# Fitting an antibody to a GntR family regulator

The surface this antibody covers is mostly helical, edged by loops and short strands, and mixes hydrophobic side chains with many glutamates. It belongs to a GntR family transcriptional regulator from Bacillales. Every structure and binding outcome here is a computer prediction, and none has been measured in an experiment.

The target: MNIAISNTSEKPIYQQLFEQISAQILKGELESGYCLPPIRQAALELRVSVITVKKAWEELERCGLINTVTGKGCFVAEFSSDEMLQIRNEMILKQMVNDTSYYKSFGLTLDEVIELLKKIY

The starting antibody variable domains: VH: QVQLQQSGTELKKPGASVKISCKATGYKFNVLGIEWIKQRPGHGLEWIGEILQSNGKTNYNENFKGKATFTANTSSNTVYMQLSSLTSEDSAVYYCARRLFDSFFTYWGQGTLVTVSA VL: DIVMTQSQKFMSTSVGDRVSVTCKASQNVDIDVAWYQEKPGQSPKTLIYSTILRNSGVPDRFTGSASGTDFTLTITNVQSEDLAEYFCQQGKSFPFTFGGGTKLEIK

Computed backbone of the complex, before any changes:
């Protein structure tokens, strides 16, 4: 598990954790059955609050990306290749719904958004 | 293809209990929940709660605590809901449903009619 | 609990019309709203999720929108097969809650 925390990012730290871990799971870099560090251990190693790590782990479980096994820990869930692709696409679409609402508030057209994406992709 | 097959119609007397099954096929076992929804004529839809198939973890709507109990048989990919101390207010169609990633019910069972009458 | 309110219980329209079904959340639910269609004798079917996303196989004449905590399902070019009851649902927090439903009748 590779985590890079930015204290200058506009994103809360728990969201940075959630996004990076989710991406590693959905890319297959963290395999099914991988055991996440205990919350207190992760907080110590990442030098962040226990509350922050707990929130990230809870969001991962709420989304079905990890599951808690009583007395054993938190493990990356098992997905088929088709399920992982579907989950990845749904996660991206949900983010795009939020992002495009922001662009529309400035009056951007679809074509204007496409041209801006071409500059940064 | 994901399918949710529920057990058939139940006729019960007040004070009895009933156990409804929901068998899932067409997907690999995962942590995402099987949801239970109640529909009474004229009362719309009520979320009863969920059970995670992988570990049996449950989450109940407070209004159904003590009324509904969820269990799972992971070897048969089947979940169950038991309703206890039945009254006429428990007469409804009960659906099982599955969410994949988000909080929306992607797949629905066919429904199970429960009728409670003296 | 988050209350989802569909103030119109019944709506009547004609084939080819445009109709809007409304739903108000009692508090912020972000984009975590879905719309379900229940035709007579059938189980519910997901039409819209995440406020605007159409489920697979749903015609583009079904659209979702929002303003703050007000959510709208719009049906353009209404067809006779759109005779159904429509429910909104919030997925932001437990317990998940549904609107009371709006029955759409086609003349």
């Amino acid at each position: 598990m590779n985590i890079a925390i930015s204290n200058t990012s506009e994103k809360p730290i728990y969201q940075q954790l959630f996004e990076q871990i989710s991406a590693q799971i959905l890319k297959g870099e963290l395999e099914s059955g991988y055991c996440l560090p205990p919350i207190r251990q992760a907080a110590l190693e990442l030098r962040v609050s226990v509350i922050t790590v707990k929130k990230a782990w809870e969001e991962l479980e709420r989304c079905g990306l990890i599951n808690t096994v009583t007395g054993k820990g938190c493990f990356v869930a098992e997905f088929s290749s088709d399920e992982m692709l579907q989950i990845r696409n749904e996660m991206i679409l949900k983010q795009m719904v939020n992002d495009t609402s922001y662009y529309k508030s400035f009056g951007l057209t679809l074509d204007e958004v496409i041209e801006l994406l071409k500059k940064i992709y | 293809q994901v399918q949710l097959q529920q057990s058939g119609t139940e006729l019960k007397k007040p004070g009895a209990s009933v156990k409804i099954s929901c068998k899932a096929t067409g997907y690999k076992f995962n942590v995402l929940g099987i949801e239970w929804i109640k529909q009474r004529p004229g009362h719309g839809l009520e979320w009863i709660g969920e059970i995670l198939q992988s570990n049996g973890k449950t989450n109940y709507n407070e209004n159904f605590k003590g009324k509904a109990t969820f269990t799972a048989n992971t070897s048969s990919n089947t979940v169950y809901m038991q309703l206890s101390s039945l009254t006429s207010e428990d007469s409804a169609v009960y659906y099982c449903a599955r969410r994949l990633f988000d909080s929306f019910f992607t797949y629905w069972g066919q429904g199970t009619l429960v009728t409670v009458s003296a | 609990d988050i209350v989802m309110t569909q103030s119109q219980k019944f709506m009547s329209t004609s084939v080819g019309d445009r109709v809007s079904v409304t739903c108000k959340a009692s508090q912020n639910v972000d984009i975590d709203v879905a719309w379900y269609q229940e035709k007579p004798g059938q189980s519910p079917k997901t039409l819209i999720y995440s406020t605007i996303l159409r489920n697979s196989g749903v015609p583009d004449r079904f659209t979702g929108s929002a303003s703050g905590t007000d959510f709208t399902l719009t049906i353009t070019n209404v067809q006779s097969e759109d005779l159904a009851e429509y429910f909104c649902q919030q997925g932001k927090s437990f317990p998940f809650t549904f609107g009371g439903g709006t029955k759409l009748e086609i003349k």

Each variant is built on the running best. Antibody residues are marked heavy or light and numbered sequentially along each chain; all others belong to the target.

## 1. Heavy 28 and 99, light 91

Is binding preserved with heavy lysine 28 to arginine, heavy arginine 99 to lysine and light glycine 91 to leucine? Heavy Lys28 grazes Glu83, heavy Arg99 hydrogen-bonds to the Arg62 backbone, and light Gly91 has no steady contact.

Yes, predicted binding is essentially preserved. Heavy Arg28 forms a salt bridge with Glu78 while heavy Lys99 loses the backbone bond, so gain and loss may cancel.

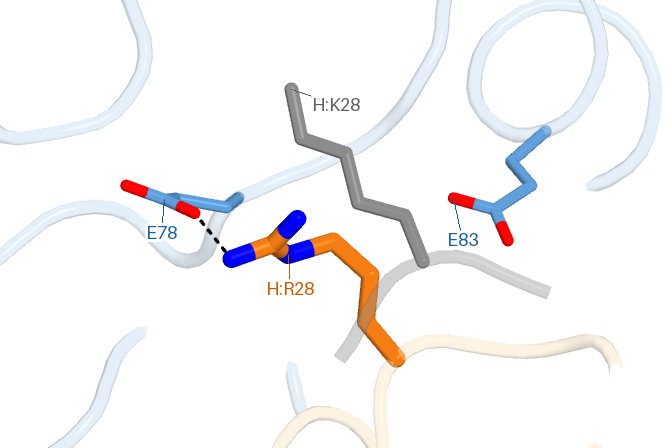
Heavy lysine 28 to arginine beside Glu78 and Glu83, with the old side chain gray, the new one orange and the target blue. The close-ups each come from a single predicted structure, whose polar contacts are dashed; the text goes by what most predictions agree on, which may be fewer bonds.

## 2. Heavy 53, light 55

What comes of heavy glutamine 53 to proline with light asparagine 55 to alanine? Neither original holds a steady contact.

Predicted binding is unchanged. The replacements do not engage the target either, which probably explains it.

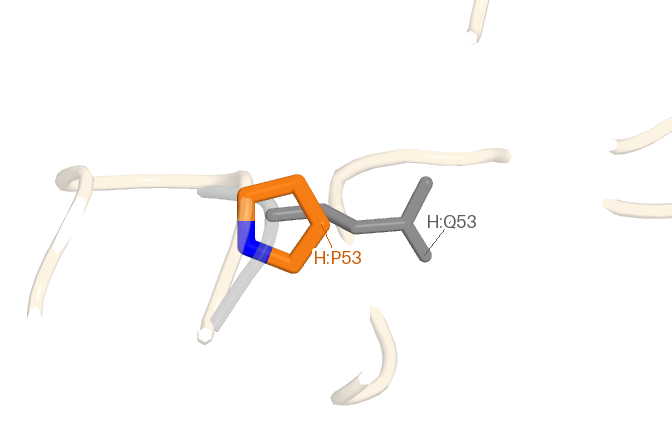
Heavy glutamine 53 to proline, with the old binder laid onto the new pose and no target residue near enough to draw.

## 3. Heavy 100 and 101

Is weaker binding predicted for heavy leucine 100 to methionine and phenylalanine 101 to tyrosine? In the third heavy-chain loop, Leu100 rests on target Gln86 and Ile87, and Phe101 on target Cys63, Ile87 and Met91.

No, comparable binding is predicted. Both positions lose Ile87, but heavy Tyr101 hydrogen-bonds to the Glu90 backbone, perhaps compensating.

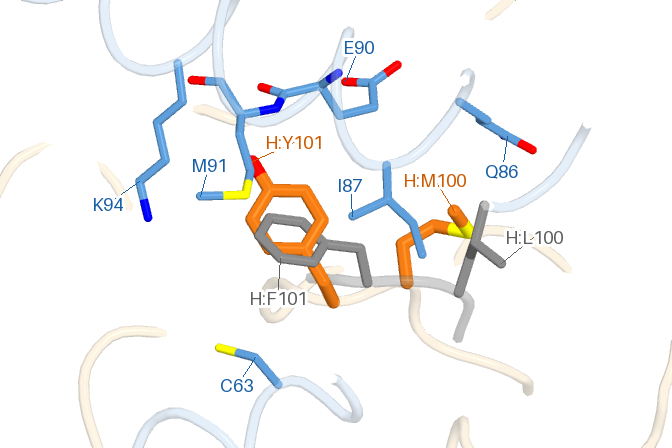
Heavy leucine 100 to methionine and phenylalanine 101 to tyrosine, among Cys63, Gln86, Ile87, Glu90 and Met91.

## 4. Heavy 28 and 32

How is binding affected by heavy lysine 28 to arginine and leucine 32 to serine? The lysine brushes Glu83, and the leucine Cys63 and Gly64.

Hardly at all, in the model. Heavy Arg28 now pairs with Glu83, and heavy Ser32 makes no steady contact. A salt bridge here seems to add little, perhaps because water competes for the charges.

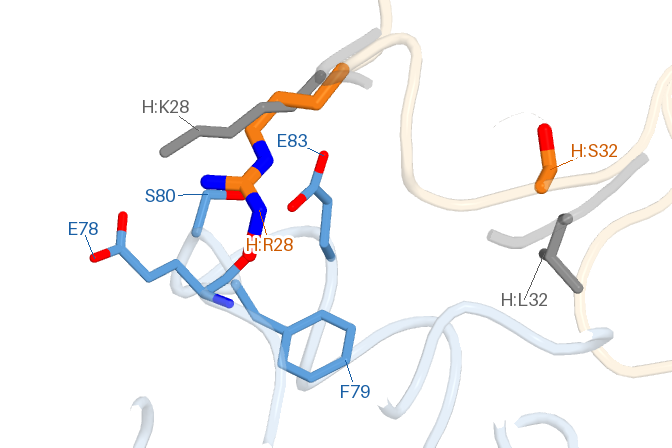
Heavy lysine 28 to arginine and leucine 32 to serine near Glu78 and Glu83, with the old binder laid onto the new pose.

## 5. Heavy 27 and 100

Does binding survive heavy tyrosine 27 to phenylalanine and leucine 100 to phenylalanine? The tyrosine just reaches Glu83, while the leucine lies against Gln86 and Ile87.

Yes, predicted binding holds level. Heavy Phe27 slips out of contact, and heavy Phe100 keeps the leucine's partners, apparently doing the same job.

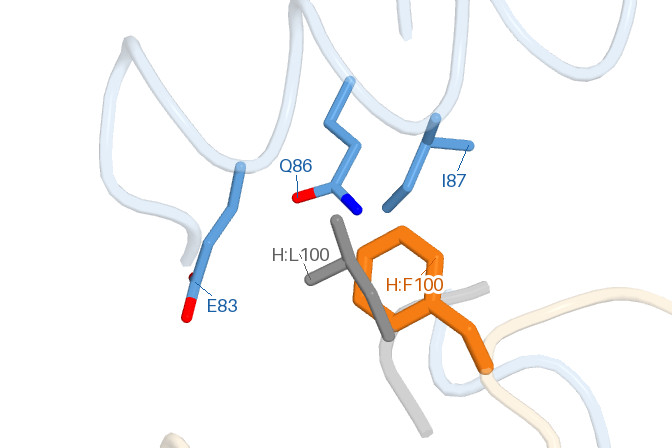
Heavy leucine 100 to phenylalanine beside Glu83, Gln86 and Ile87.

## 6. Heavy 30 and 31

What follows from heavy asparagine 30 to leucine and valine 31 to isoleucine? The asparagine skims Glu78 and Glu83; the valine sits against Gly64, Ile66, Asn67 and Ala77.

Modelled binding stays about the same. Heavy Leu30 has no steady partner, and heavy Ile31 trades the valine's contacts for Phe79, suggesting that those contacts are replaceable.

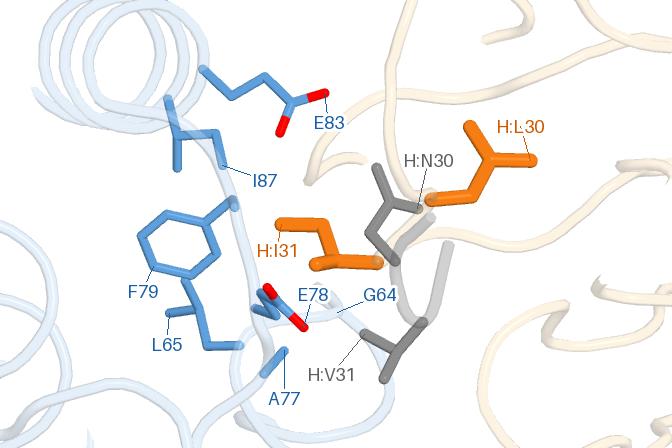
Heavy asparagine 30 to leucine and valine 31 to isoleucine, near Gly64, Ala77, Glu78 and Phe79.

## 7. Heavy 29 and 101, light 91

Is weaker binding expected from heavy phenylalanine 29 to glycine, heavy phenylalanine 101 to tyrosine and light glycine 91 to aspartate? Heavy Phe29 grazes Glu78, heavy Phe101 meets Cys63, Ile87 and Met91, and light Gly91 has no partner.

No, similar binding is expected. The pose shifts and heavy Tyr101 extends its packing to Phe18, Leu65 and Glu90. Heavy Lys57 loses its salt bridge with Glu61, possibly offsetting that.

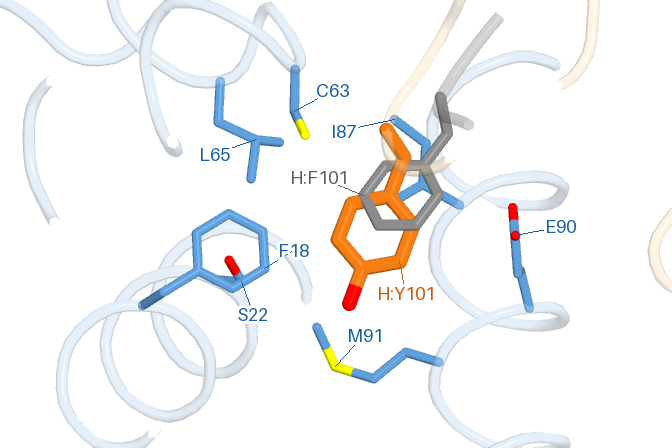
Heavy phenylalanine 101 to tyrosine among Phe18, Cys63, Leu65, Ile87 and Met91.

## 8. Light 31 and 50

How does binding respond to light isoleucine 31 to proline and serine 50 to threonine? The isoleucine covers Lys94, Val97 and Asn98; the serine only brushes Lys94 and Val97.

The prediction barely moves. Light Pro31 gives up Lys94, but light Thr50 settles against Lys94 and Val97, plausibly filling in.

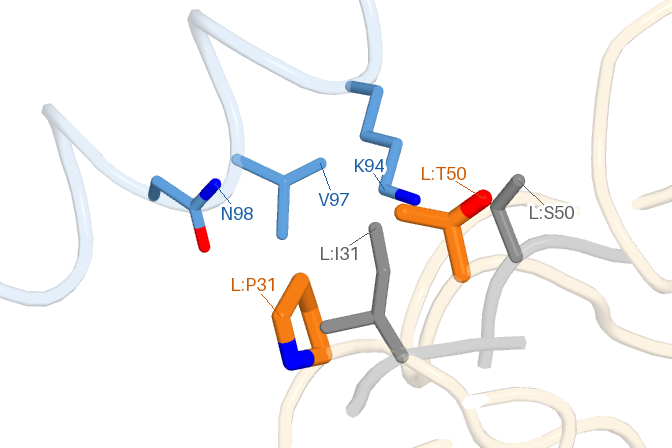
Light isoleucine 31 to proline and serine 50 to threonine, beside Lys94, Val97 and Asn98.

## 9. Heavy 98 and 101

Is binding preserved with heavy arginine 98 to phenylalanine and phenylalanine 101 to arginine? The arginine lightly touches Glu83, and the phenylalanine lies on Cys63, Ile87 and Met91.

No, predicted binding is reduced, and the model finds no reliable pose. Losing a charge near Glu83 or placing one in a hydrophobic patch could be responsible; this variant cannot separate the two.

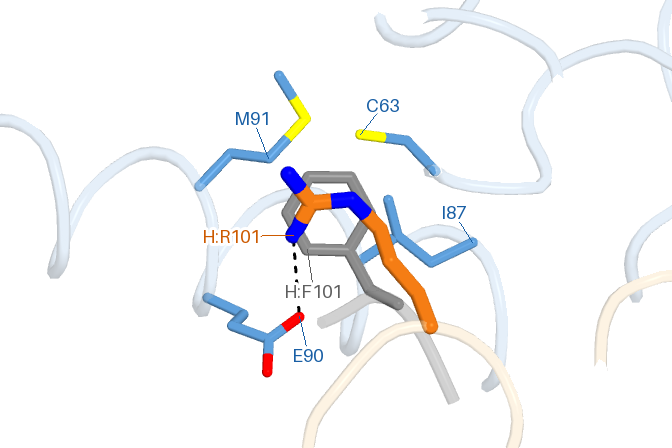
Heavy phenylalanine 101 to arginine, with Cys63, Ile87, Glu90 and Met91.

## 10. Heavy 31, 33 and 103

What results from heavy valine 31 to glutamine, glycine 33 to isoleucine and serine 103 to threonine? Only the valine has steady contacts, with Gly64, Ile66, Asn67 and Ala77.

Predicted binding improves, and this becomes the running best. Heavy Gln31 hydrogen-bonds to the Glu78 backbone, heavy Ile33 rests on Gly64, and heavy Thr103 hydrogen-bonds to Glu90. The pose shifts, bringing heavy Leu100 onto Phe79 and heavy Phe101 onto Leu65. New polar bonds and broader packing may both contribute, with no substitution singled out.

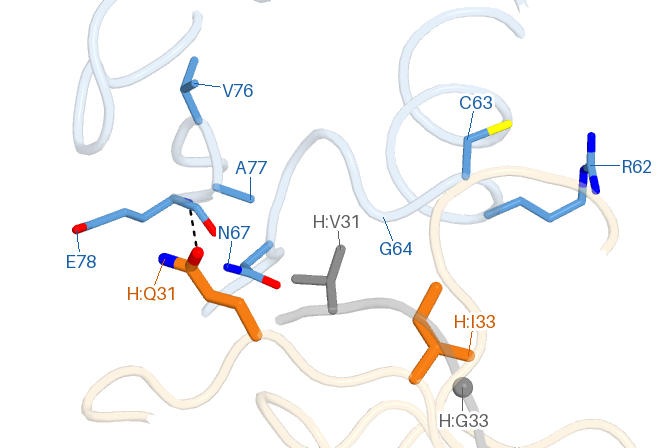
Heavy valine 31 to glutamine and glycine 33 to isoleucine, near Gly64, Asn67, Ala77 and Glu78.

## 11. Heavy 57 and 106

Is weaker binding predicted for heavy lysine 57 to phenylalanine and threonine 106 to aspartate? The lysine forms a salt bridge with Glu61, and the threonine grazes Gln86.

No, comparable binding is predicted. The bridge disappears and heavy Asp106 sits near the like-charged Glu83, but heavy Ser54 gains a hydrogen bond to Glu61, which may soften the cost.

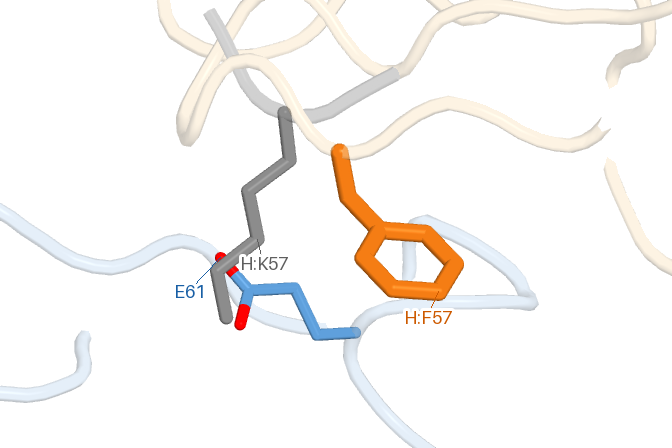
Heavy lysine 57 to phenylalanine beside Glu61.

## 12. Heavy 100, light 55

How is binding affected by heavy leucine 100 to phenylalanine and light asparagine 55 to histidine? The leucine now touches Phe79, Glu83, Gln86 and Ile87, and the asparagine hydrogen-bonds to Gln86.

Negatively, the model predicts. Light His55 keeps its bond, but heavy Phe100 loses Gln86, and light Ile31 and Asp32 both let go of Lys94. The ring was tolerated in variant 5, so it may suit the shifted pose less well, though the histidine could also be responsible.

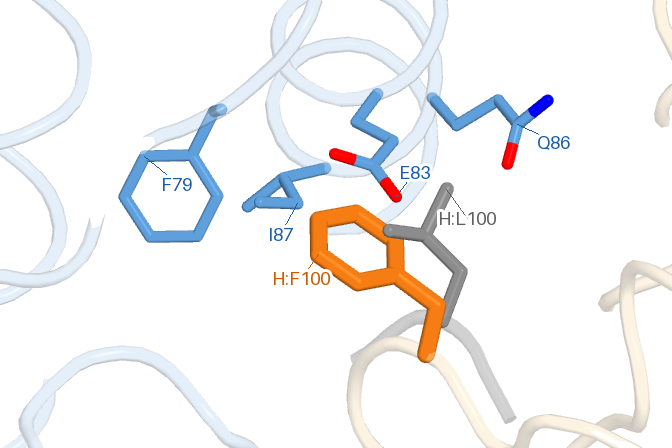
Heavy leucine 100 to phenylalanine among Phe79, Glu83, Gln86 and Ile87.

## 13. Heavy 98, light 31

Does binding hold with heavy arginine 98 to alanine and light isoleucine 31 to glycine? The arginine now forms a salt bridge with Glu83, and the isoleucine covers Leu93, Lys94 and Val97.

No, predicted binding falls sharply, and no dependable pose emerges. Stripping both side chains probably removes an anchor from each chain, though their shares are unknown.

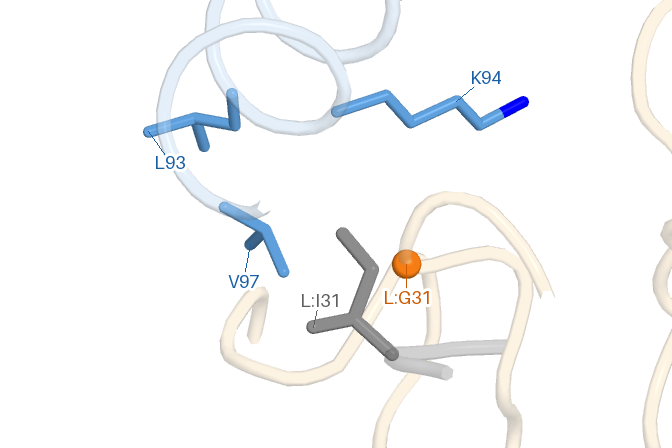
Light isoleucine 31 to glycine beside Leu93, Lys94 and Val97.

## 14. Heavy 29 and 101, light 55

What comes of heavy phenylalanine 29 to arginine, heavy phenylalanine 101 to arginine and light asparagine 55 to tyrosine? Heavy Phe29 touches Glu78, heavy Phe101 fills the patch around Phe18, Leu65 and Met91, and light Asn55 bonds to Gln86.

Predicted binding is unchanged. Heavy Arg101 trades much of that packing for a salt bridge with Glu90, heavy Arg29 hydrogen-bonds to target Ser32, and light Tyr55 leans on Gln86. Arginine can evidently fit at heavy 101, casting more suspicion on the loss of heavy Arg98 in variant 9.

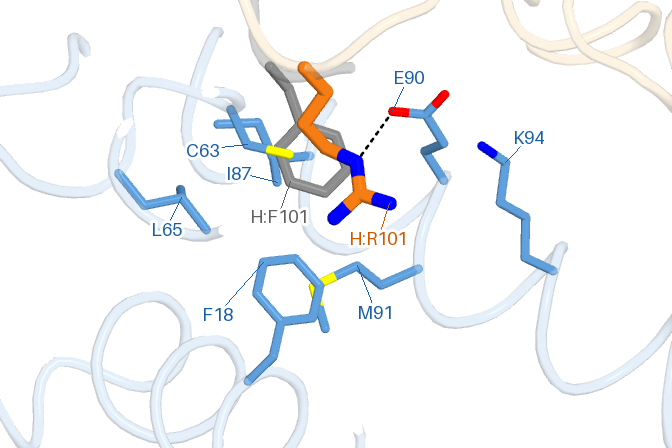
Heavy phenylalanine 101 to arginine among Phe18, Leu65, Ile87, Glu90, Met91 and Lys94.

## 15. Heavy 55 and 102

Is weaker binding expected from heavy asparagine 55 to serine and aspartate 102 to lysine? The asparagine hydrogen-bonds to Glu61. The aspartate touches Cys63, forms salt bridges with Arg62 and Lys94, and lies near Glu90.

No, better binding is expected, and the running best takes both substitutions. Heavy Ser55 only brushes Glu61 and Thr68, while heavy Lys102 packs against Phe18 and Cys63. That packing and relief from Glu90's repulsion may outweigh the lost bridges and the like charge of Lys94, although this variant does not isolate the new lysine.

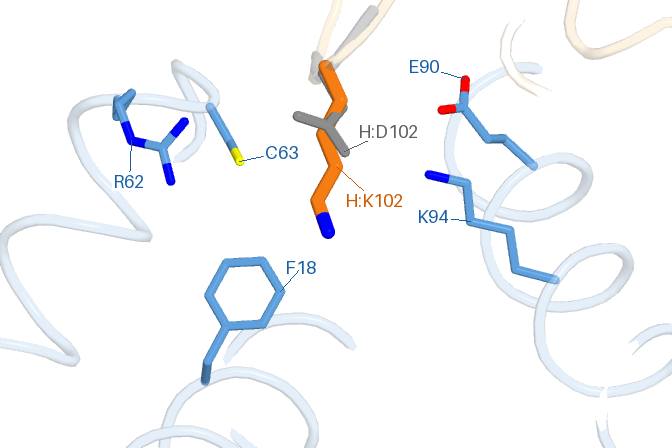
Heavy aspartate 102 to lysine among Phe18, Arg62, Cys63, Glu90 and Lys94.

## 16. Heavy 101 and 104

How does binding respond to heavy phenylalanine 101 to tyrosine and phenylalanine 104 to leucine? The first occupies the patch around Phe18, Leu65 and Met91; the second rests on Gln86.

Positively, by prediction, and both substitutions are carried forward. Heavy Tyr101 keeps its neighbors except Phe18, and heavy Leu104 stays on Gln86. Hydrogen bonds around heavy Asn30 and Gln31 rearrange, and light Tyr49 regains Glu90. The contacts do not clearly explain the gain, and this tyrosine brought no benefit in earlier combinations.

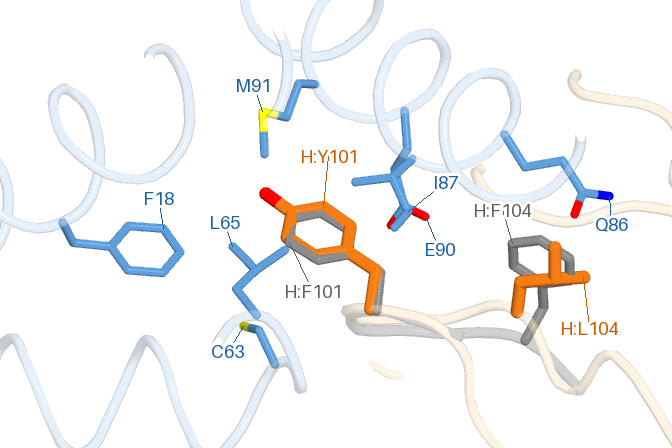
Heavy phenylalanine 101 to tyrosine and phenylalanine 104 to leucine, near Cys63, Leu65, Gln86, Ile87 and Met91.

## 17. Light 50 and 94

Is binding preserved with light serine 50 to threonine and phenylalanine 94 to tyrosine? The serine hydrogen-bonds to Glu90, and the phenylalanine lies against Arg62.

Yes, predicted binding is essentially preserved. Light Thr50 adds contact with Leu93 and light Tyr94 a hydrogen bond to Arg62, apparently too little to matter. The running best stands.

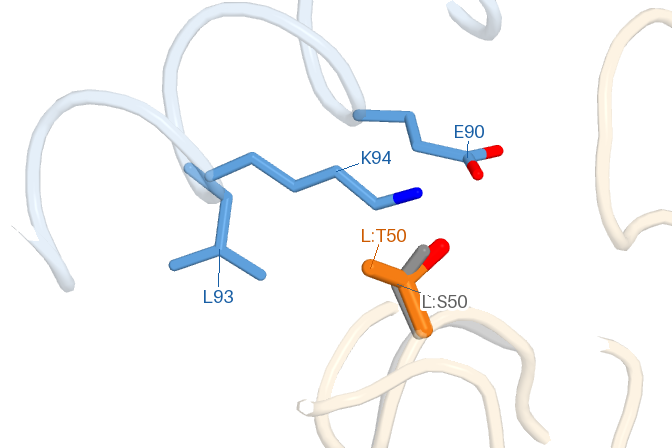
Light serine 50 to threonine beside Glu90, Leu93 and Lys94.

## What this target wants

The best design overall is variant 16, which also carries the substitutions from variants 10 and 15. Its modelled interface is confident, and its predicted binding is far better than the starting antibody's.

Its sequence: VH: QVQLQQSGTELKKPGASVKISCKATGYKFNQLIIEWIKQRPGHGLEWIGEILQSSGKTNYNENFKGKATFTANTSSNTVYMQLSSLTSEDSAVYYCARRLYKTLFTYWGQGTLVTVSA VL: DIVMTQSQKFMSTSVGDRVSVTCKASQNVDIDVAWYQEKPGQSPKTLIYSTILRNSGVPDRFTGSASGTDFTLTITNVQSEDLAEYFCQQGKSFPFTFGGGTKLEIK

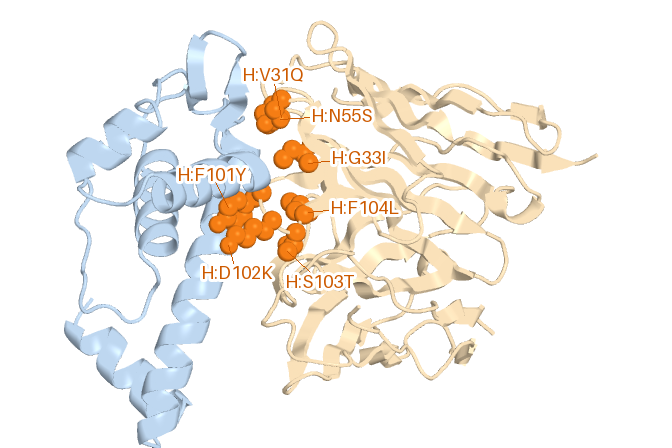
The final complex, with the target pale blue, the binder pale orange and side chains that differ from the start as orange spheres.

The predictions favor an interface centered on the third heavy-chain loop: arginine at heavy 98 facing Glu83, leucine at heavy 100 on Phe79 and Ile87, and an aromatic ring at heavy 101 against Cys63, Leu65 and Met91, though arginine can be tolerated there. Alongside, they favor the combination of a long lysine at heavy 102 reaching Phe18, threonine at heavy 103 bonding to Glu90, and leucine at heavy 104 on Gln86.

On the flanks, they favor glutamine at heavy 31 for bonding to the target backbone, a hydrophobic side chain at light 31 over Leu93 and Val97, and aspartate at light 32 paired with Lys94. The changes to avoid, each seen only in combination, are replacing heavy Arg98, cutting light Ile31 back to glycine, and pairing phenylalanine at heavy 100 with histidine at light 55. Extra salt bridges at the rim bring little predicted reward.